# Designing a nanobody against an actinomycete tail assembly chaperone

The target is a tail assembly chaperone from Actinomycetes, or possibly one domain of it: MIEFKVRPEGGELFEVTATTRDILSWEKVTKGASLKQLMENLHTADLYKVAHFAAKRQQLFTGSLQEFEETCDLEFEIEEEGQDPTPSAR

The starting nanobody, numbered sequentially along its chain, is: QVQLVESGGGSVQAGGSLRLSCAASGRTDSIYSMAWFRQAPGKERENVAVIGLRSRIIYYAESVKGRFTISRDNAKNTVYLQMNSLKPEDTAVYYCAASEGEGSVQLRPEEYDYWGQGTQVTVSS

The two are predicted to dock like this:
Amino acid sequence: MIEFKVRPEGGELFEVTATTRDILSWEKVTKGASLKQLMENLHTADLYKVAHFAAKRQQLFTGSLQEFEETCDLEFEIEEEGQDPTPSAR
Amino acid sequence: QVQLVESGGGSVQAGGSLRLSCAASGRTDSIYSMAWFRQAPGKERENVAVIGLRSRIIYYAESVKGRFTISRDNAKNTVYLQMNSLKPEDTAVYYCAASEGEGSVQLRPEEYDYWGQGTQVTVSS
Repeated sequence: MIEFKVRPEGGELFEVTATTRDILSWEKVTKGASLKQLMENLHTADLYKVAHFAAKRQQLFTGSLQEFEETCDLEFEIEEEGQDPTPSAR
Repeated sequence: QVQLVESGGGSVQAGGSLRLSCAASGRTDSIYSMAWFRQAPGKERENVAVIGLRSRIIYYAESVKGRFTISRDNAKNTVYLQMNSLKPEDTAVYYCAASEGEGSVQLRPEEYDYWGQGTQVTVSS
């Protein structure tokens, strides 16, 4: 899962978690999208798109993707093990 | 073409705070993102936080969320790491890094073009 903190211009910070449902929605509308490619590449545009899906689904943001990108600061965290998902990796 | 200088490291007791600074000089307009990494003895260098200088994105590693804050002073070409609620596990050499790569958040050390010298942070029980 990816946790986002979203700071809209002139608005209060809100938190939203991009769940499997949100990532699947992103995959359905984004050519060549997969969770693996998202995590390997961490493209800025992909992170915004995923966060936008999650924020809209949870009714925390109602604007377009372009408006979201232009007006919101985005912090994110990857839950579990950061870059390495294997706890025993040394 | 870019030089990074860290400062603010030191020794502190658990529960304490430190603020690291990274001053960038040279051709800083080519930098897309800056990051803090750390390396403890016997461990691999790990990402702590990333700040996009040309994007509106910030990343935090799970191990530091809620305790560390990365920020930037645009007028001074300086990036900061505010470290609160420090734990002995935070003991490491902290490195500032900068990347010219566009369009992505770079979490891996191999993706960073410029590195500072490192500053030691020691957290005692």

Every structure and binding effect here comes from computation, not measurement.

## 1. R56L

The binder's R56, in CDR2, forms salt bridges with target E9 and D73, rests against C72 and D73, and pairs its backbone with L74. What happens if it becomes leucine?

R56L is predicted to bind worse than the starting design, which remains the incumbent. The mutant cannot be placed reliably on the target. A plausible reading is that this acidic patch suits a positive side chain better than a purely hydrophobic one.

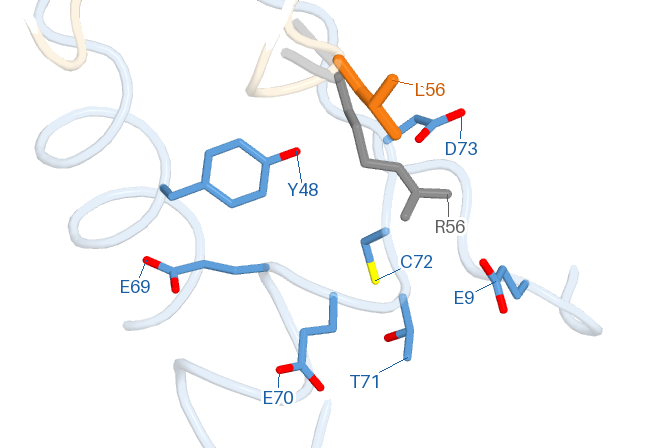
R56L near target E9, C72 and D73, with the old side chain gray, the new one orange and target residues blue. Here and below, any dashes link polar atoms that lie close in one sampled model; the text counts only contacts that most of the models share.

## 2. Y59N/S104N/L107N

Binder Y59, in CDR2, lies against target F76, E77 and I78. In CDR3, S104 hydrogen-bonds to target H43 and the backbone of N41, while L107 touches target L42. How does asparagine fare at all three?

The prediction is for worse binding, with no dependable placement. Small amides probably cover F76, I78 and L42 poorly, though no single mutation can be blamed.

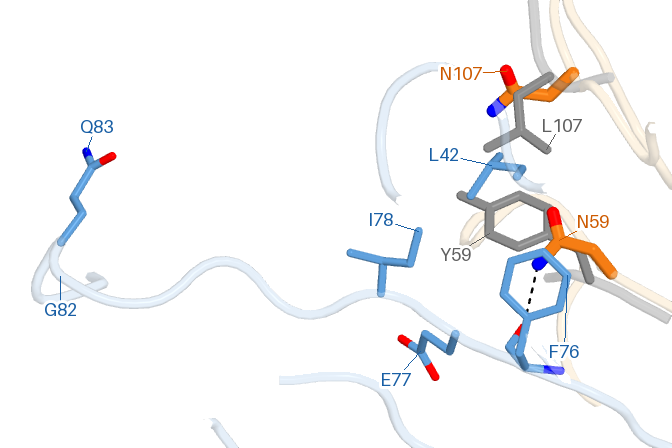
Y59N and L107N beside target L42, F76, E77 and I78.

## 3. S104Y

Binder S104 makes its hydrogen bonds to the target loop around N41 and H43. What does a tyrosine do in its place?

S104Y is predicted to bind better and becomes the incumbent. The ring settles against target N41 and H43. The serine's hydrogen bonds disappear, as does one between binder Y32 and target T44, so broader coverage of the loop may outweigh those losses.

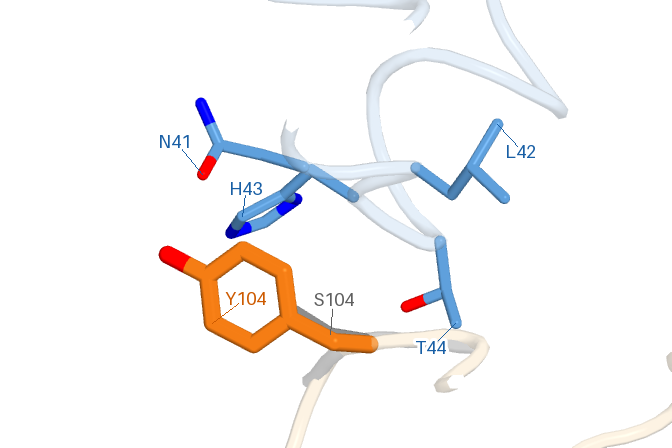
S104Y beside target N41, L42, H43 and T44.

## 4. Y32L/R56N/G103P

Binder Y32, in CDR1, now only grazes target T44. R56 holds its salt bridges to target E9 and D73, and G103, in CDR3, hydrogen-bonds to target T44 through its backbone. Where do leucine, asparagine and proline take us?

This mutant is predicted to bind far worse, and its position on the target is uncertain. Asparagine removes the positive charge, while proline lacks a backbone NH and restricts the loop's shape. Either could contribute.

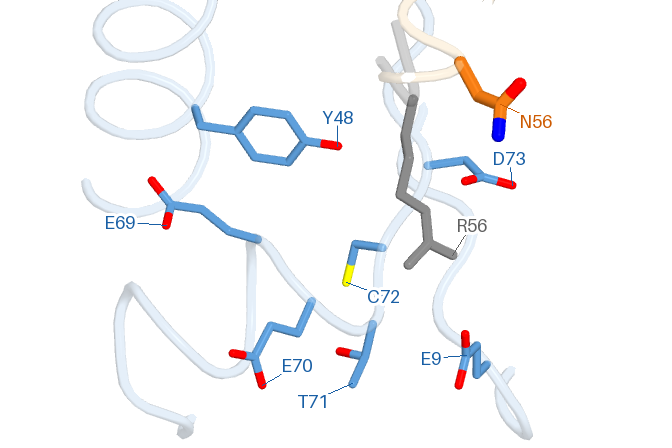
R56N near target E9, C72 and D73, with the mutant overlaid on the incumbent's pose.

## 5. G103Y/Y104Q/V105I

These CDR3 neighbors follow the target loop: G103 bonds to target T44, Y104 covers N41 and H43, and V105 pairs its backbone with L42 while touching L42 and F76. What follows from changing all three?

Predicted binding is about the same, so the incumbent stays. Binder Y103 and I105 preserve the backbone pairing, and I105 touches target T44 and F76. Binder Q104 hydrogen-bonds to the backbone of target N41 and leans on H43. Backbone bonds can survive a change of side chain, which may explain the tolerance.

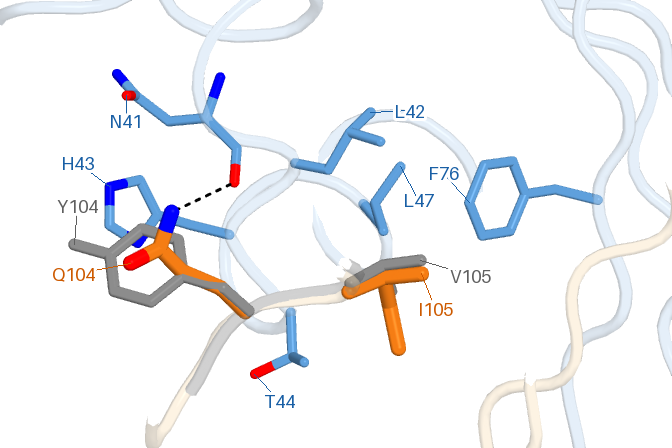
V105I and Y104Q among target N41, L42, H43, T44 and F76.

## 6. R56N/I58L/L107K

Binder R56 faces target E9 and D73. I58, also in CDR2, pairs its backbone with target L74 and F76 and touches E75, while L107 meets target L42. What should we expect of this trio?

Binding is predicted to be far worse, and no trustworthy arrangement emerges. The mutant withdraws a positive charge from an acidic patch and puts one beside a leucine. It also loses a β-branched residue, a type that favors strands. Any of these may matter.

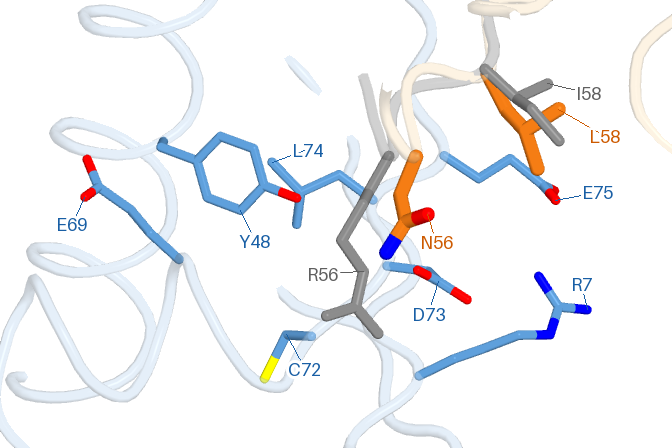
R56N and I58L near target D73, L74 and E75, superimposed on the incumbent's pose.

## 7. L53S/Y104R

Binder L53, in CDR2, has no lasting contact with the target, whereas Y104 covers target N41 and H43. How do serine and arginine compare?

The pair is predicted to bind far worse, without a reliable placement. The contacts do not explain why, and this result cannot be assigned to either mutation alone.

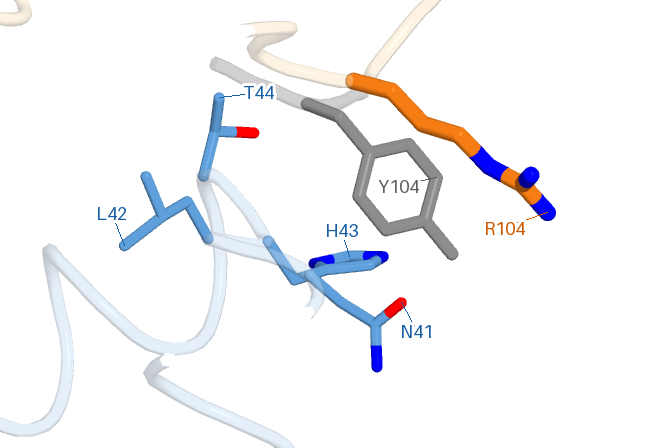
Y104R near target N41 and H43, with the mutant overlaid on the incumbent's pose.

## 8. Y32F/I57N

Binder Y32 brushes target T44, and I57, in CDR2, nestles among target T44, L47, Y48 and F76. What if the first loses its hydroxyl and the second becomes an amide?

Far worse binding is predicted, and the mutant finds no convincing position. I57N is the likelier cause, since burying an amide in a largely hydrophobic pocket costs it hydrogen bonds to water. Y32F is not tested separately, however.

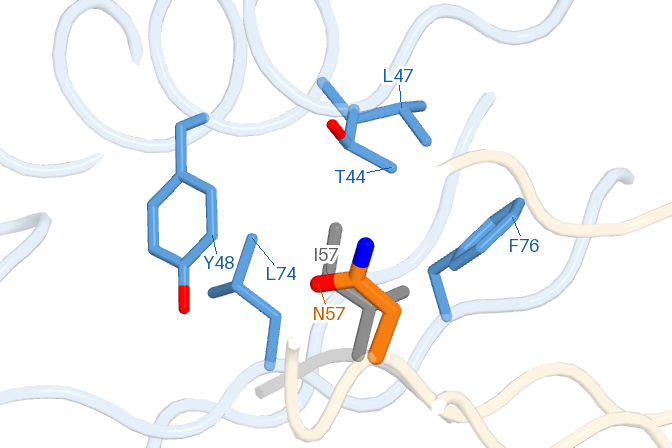
I57N among target T44, L47, Y48 and F76, superimposed on the incumbent's pose.

## 9. G52I/G101T/Y104R

Neither binder G52, in CDR2, nor G101, in CDR3, touches the target consistently. Y104 lies against target N41 and H43. What comes of replacing both glycines and the tyrosine?

This mutant is predicted to bind far better and takes over as the incumbent. Binder R104 lies along target N41 and H43 and hydrogen-bonds to the N41 backbone. Binder I52 just reaches target T44, while T101 makes no persistent contact. Hydrogen bonds also appear from binder Y32, R56 and G103 to target T44, Y48 and H43, respectively.

Replacing flexible glycines may steady the loops, but the credit belongs to the combination. Y104R also appeared in mutant 7, so its context evidently matters.

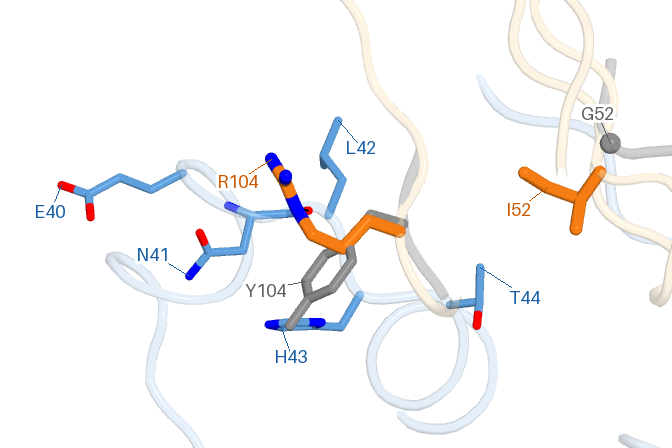
Y104R and G52I near target N41, H43 and T44.

## 10. I57L/R104K

Binder I57 touches target T44, Y48, L74 and F76, and R104 lies along target N41 and H43. How much do two conservative swaps matter?

Together they are predicted to bind worse. Binder L57 keeps the same neighbors and adds a backbone hydrogen bond to target Y48, but K104 retains only target H43. Losing N41 is a plausible cause, although leucine's different shape could also count.

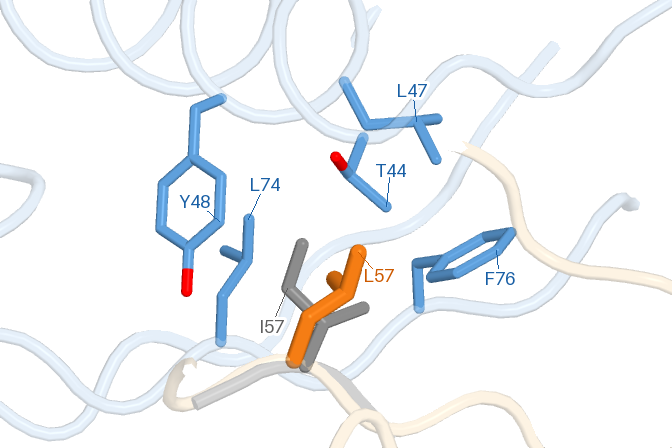
I57L among target T44, Y48, L74 and F76.

## 11. I57F/Y59R

Binder I57 fills the pocket by target Y48 and F76, and Y59 covers target F76, E77 and I78. What do phenylalanine and arginine offer here?

The mutant is predicted to bind far worse and cannot be positioned with confidence. Phenylalanine may crowd the pocket, and arginine, despite the nearby target E77, may be a poor substitute for a ring against F76 and I78.

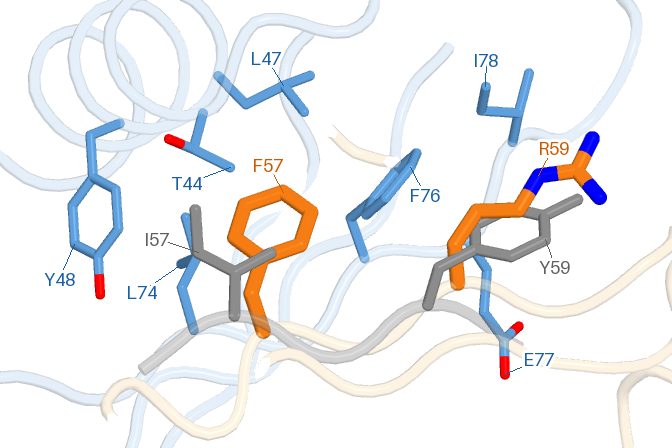
I57F and Y59R near target Y48, F76, E77 and I78.

## 12. E102D/R104E

Binder E102, in CDR3, has no regular target partner, while R104 engages target N41 and H43. What is the effect of shortening one and reversing the other's charge?

Predicted binding is far worse. Binder D102 still has no partner, E104 touches only target H43, and binder G103 loses its hydrogen bond to H43. Glutamate cannot donate arginine's hydrogen bond to the N41 backbone and may be repelled by the acidic target, making R104E the stronger suspect.

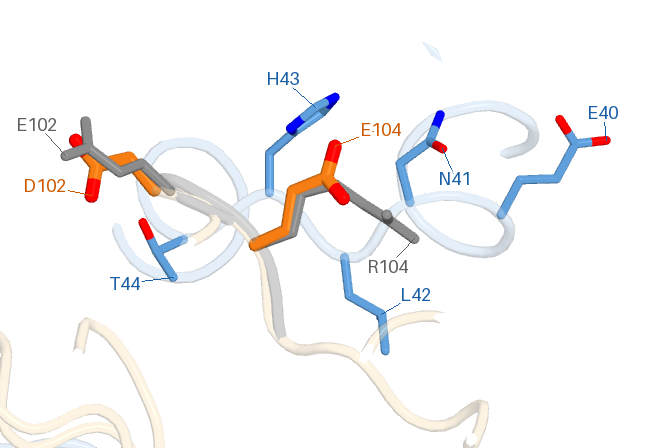
R104E and E102D near target E40, N41 and H43.

## 13. R104I

Binder R104 both covers target N41 and H43 and hydrogen-bonds to the N41 backbone. How does isoleucine alone compare?

R104I is predicted to bind worse. The isoleucine touches target N41 but loses H43 and the hydrogen bond. This suggests that the site rewards a side chain able to span both residues, as tyrosine and arginine do.

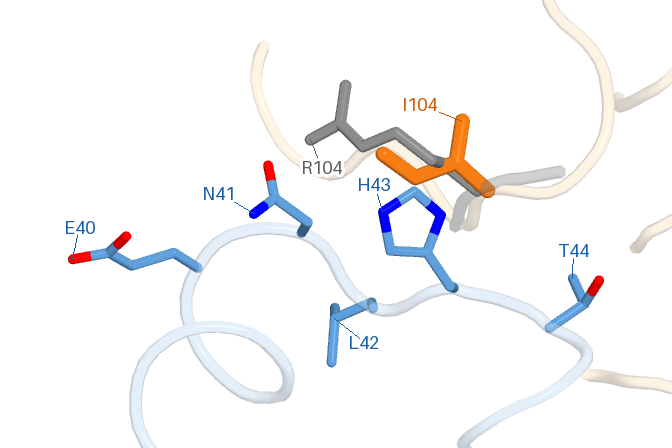
R104I beside target N41 and H43.

## 14. V105L

Binder V105 pairs its backbone with target L42 and sits against L42 and F76. What difference does leucine make?

The prediction is far worse binding, with no credible placement. Isoleucine, an isomer of leucine, was accommodated here in mutant 5, so size alone is an unlikely explanation. The β-branching shared by valine and isoleucine may suit this space and its backbone pairing.

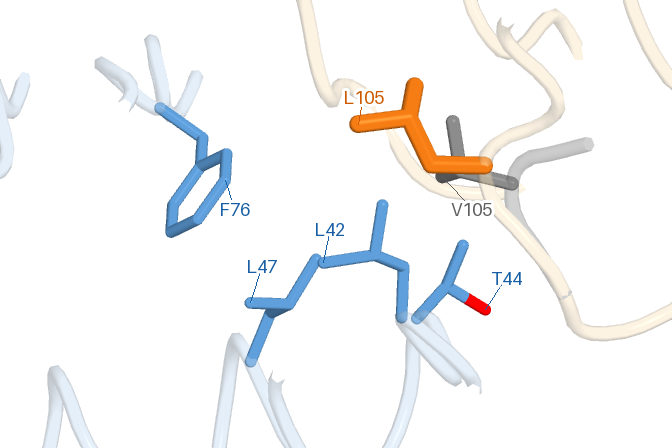
V105L near target L42, T44, L47 and F76.

## 15. L53S/R56K

Binder L53 still has no consistent target contact. R56 forms salt bridges with target E9 and D73, touches C72, and bonds through its backbone to Y48 and L74. What happens with serine and lysine?

The mutant is predicted to bind better and becomes the incumbent. Binder S53 stays clear of the target, and K56 keeps only the backbone pairing with target L74. Binder Y32 and G103 also lose hydrogen bonds to target T44 and H43, respectively.

The contacts do not account for the gain, and neither mutation is isolated. The salt bridges appear dispensable, although lysine's charge may still complement the acidic surface.

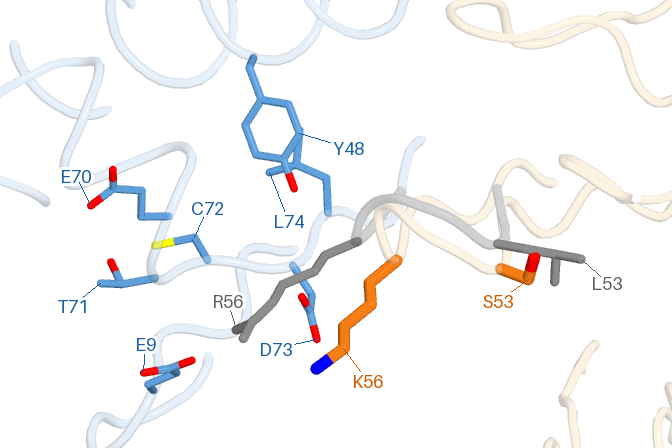
R56K and L53S near target E9, D73 and L74.

## 16. I58W/Y59L/V105M

Binder I58 runs along target L74, E75 and F76, Y59 covers target F76, E77 and I78, and V105 meets target L42 and F76. How does a different set of hydrophobic residues fare?

It is predicted to bind far worse, and its placement is unresolved. All three positions border target F76, so shape probably matters there as well as hydrophobicity. Their separate effects are unknown.

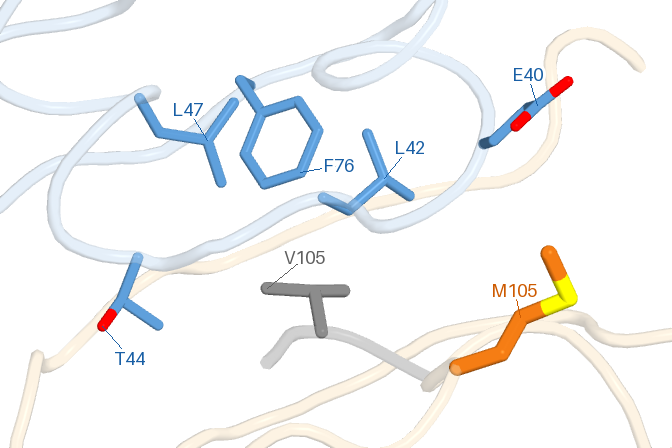
V105M near target L42 and F76, with the mutant overlaid on the incumbent's pose.

## 17. Y32S/I58Y

Binder Y32 makes only glancing contact with target T44. I58 touches target E75 and pairs its backbone with L74 and F76. What if one shrinks and the other grows?

Far worse binding is predicted. Binder Y58 keeps the isoleucine's contacts, but S32 no longer reaches the target. Binder G103 loses one of its bonds to target T44, and R104 stops resting on target N41. Perhaps Y32 helps support CDR3, though a cost from I58Y cannot be excluded.

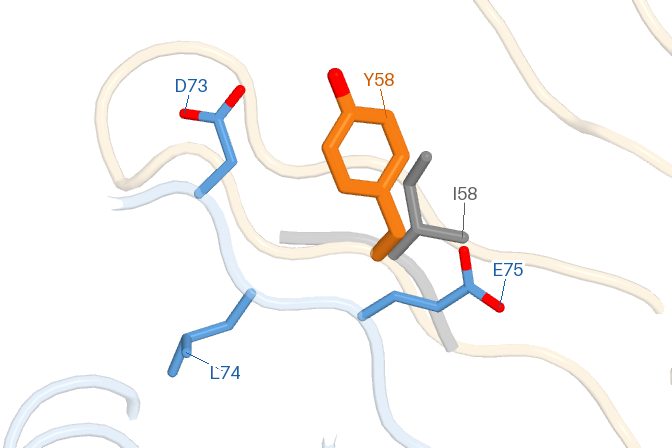
I58Y beside target D73, L74 and E75.

## 18. I57T

Binder I57 touches target T44, Y48 and F76. What does threonine, also β-branched but smaller and more polar, do here?

I57T is predicted to bind worse. The threonine keeps target F76 but loses T44 and Y48, suggesting that it leaves the pocket underfilled.

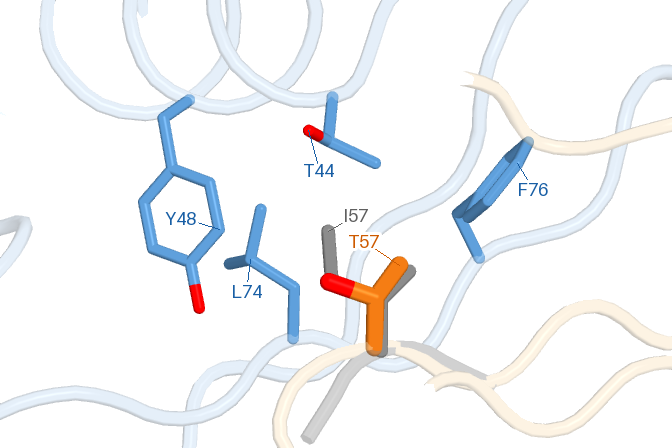
I57T among target T44, Y48, L74 and F76.

## The resulting design

The best design is mutant 15, which carries G52I/L53S/R56K/G101T/S104R relative to the start. It is predicted to bind far better than the starting nanobody, with a confidently modelled interface.

Its sequence is: QVQLVESGGGSVQAGGSLRLSCAASGRTDSIYSMAWFRQAPGKERENVAVIISRSKIIYYAESVKGRFTISRDNAKNTVYLQMNSLKPEDTAVYYCAASETEGRVQLRPEEYDYWGQGTQVTVSS

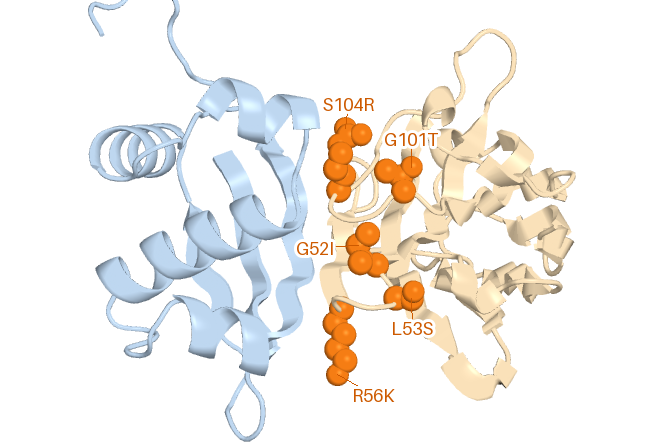
The final complex, with the target pale blue, the binder pale orange and the side chains that differ from the start as orange spheres.

## What this target wants from a binder

The predictions favor backbone pairing at two sites. Binder K56, I58 and Y60 pair with the target strand at L74 and F76, while binder G103 and V105 pair with target T44 and L42. In the framework, binder K65 adds salt bridges to target E3 and E77.

Around target F76, they favor hydrophobic side chains of particular shapes: isoleucine at binder position 57 and valine at 105, where isoleucine is tolerated in one combination. Binder I58, Y59 and L107 also seem worth keeping, though they are only ever changed alongside other residues.

At binder position 104, the favored side chain spans target N41 and H43, with arginine also bonding to the N41 backbone. At 56, the results lean toward a positive residue, even without a salt bridge. Binder I52, S53 and T101 make little or no contact and are supported only as parts of combinations.

The predictions argue against leucine at binder positions 56 and 105, threonine at 57 and isoleucine at 104. With less certainty, they also discourage asparagine at 56, asparagine or phenylalanine at 57, proline at 103 and a negative charge at 104.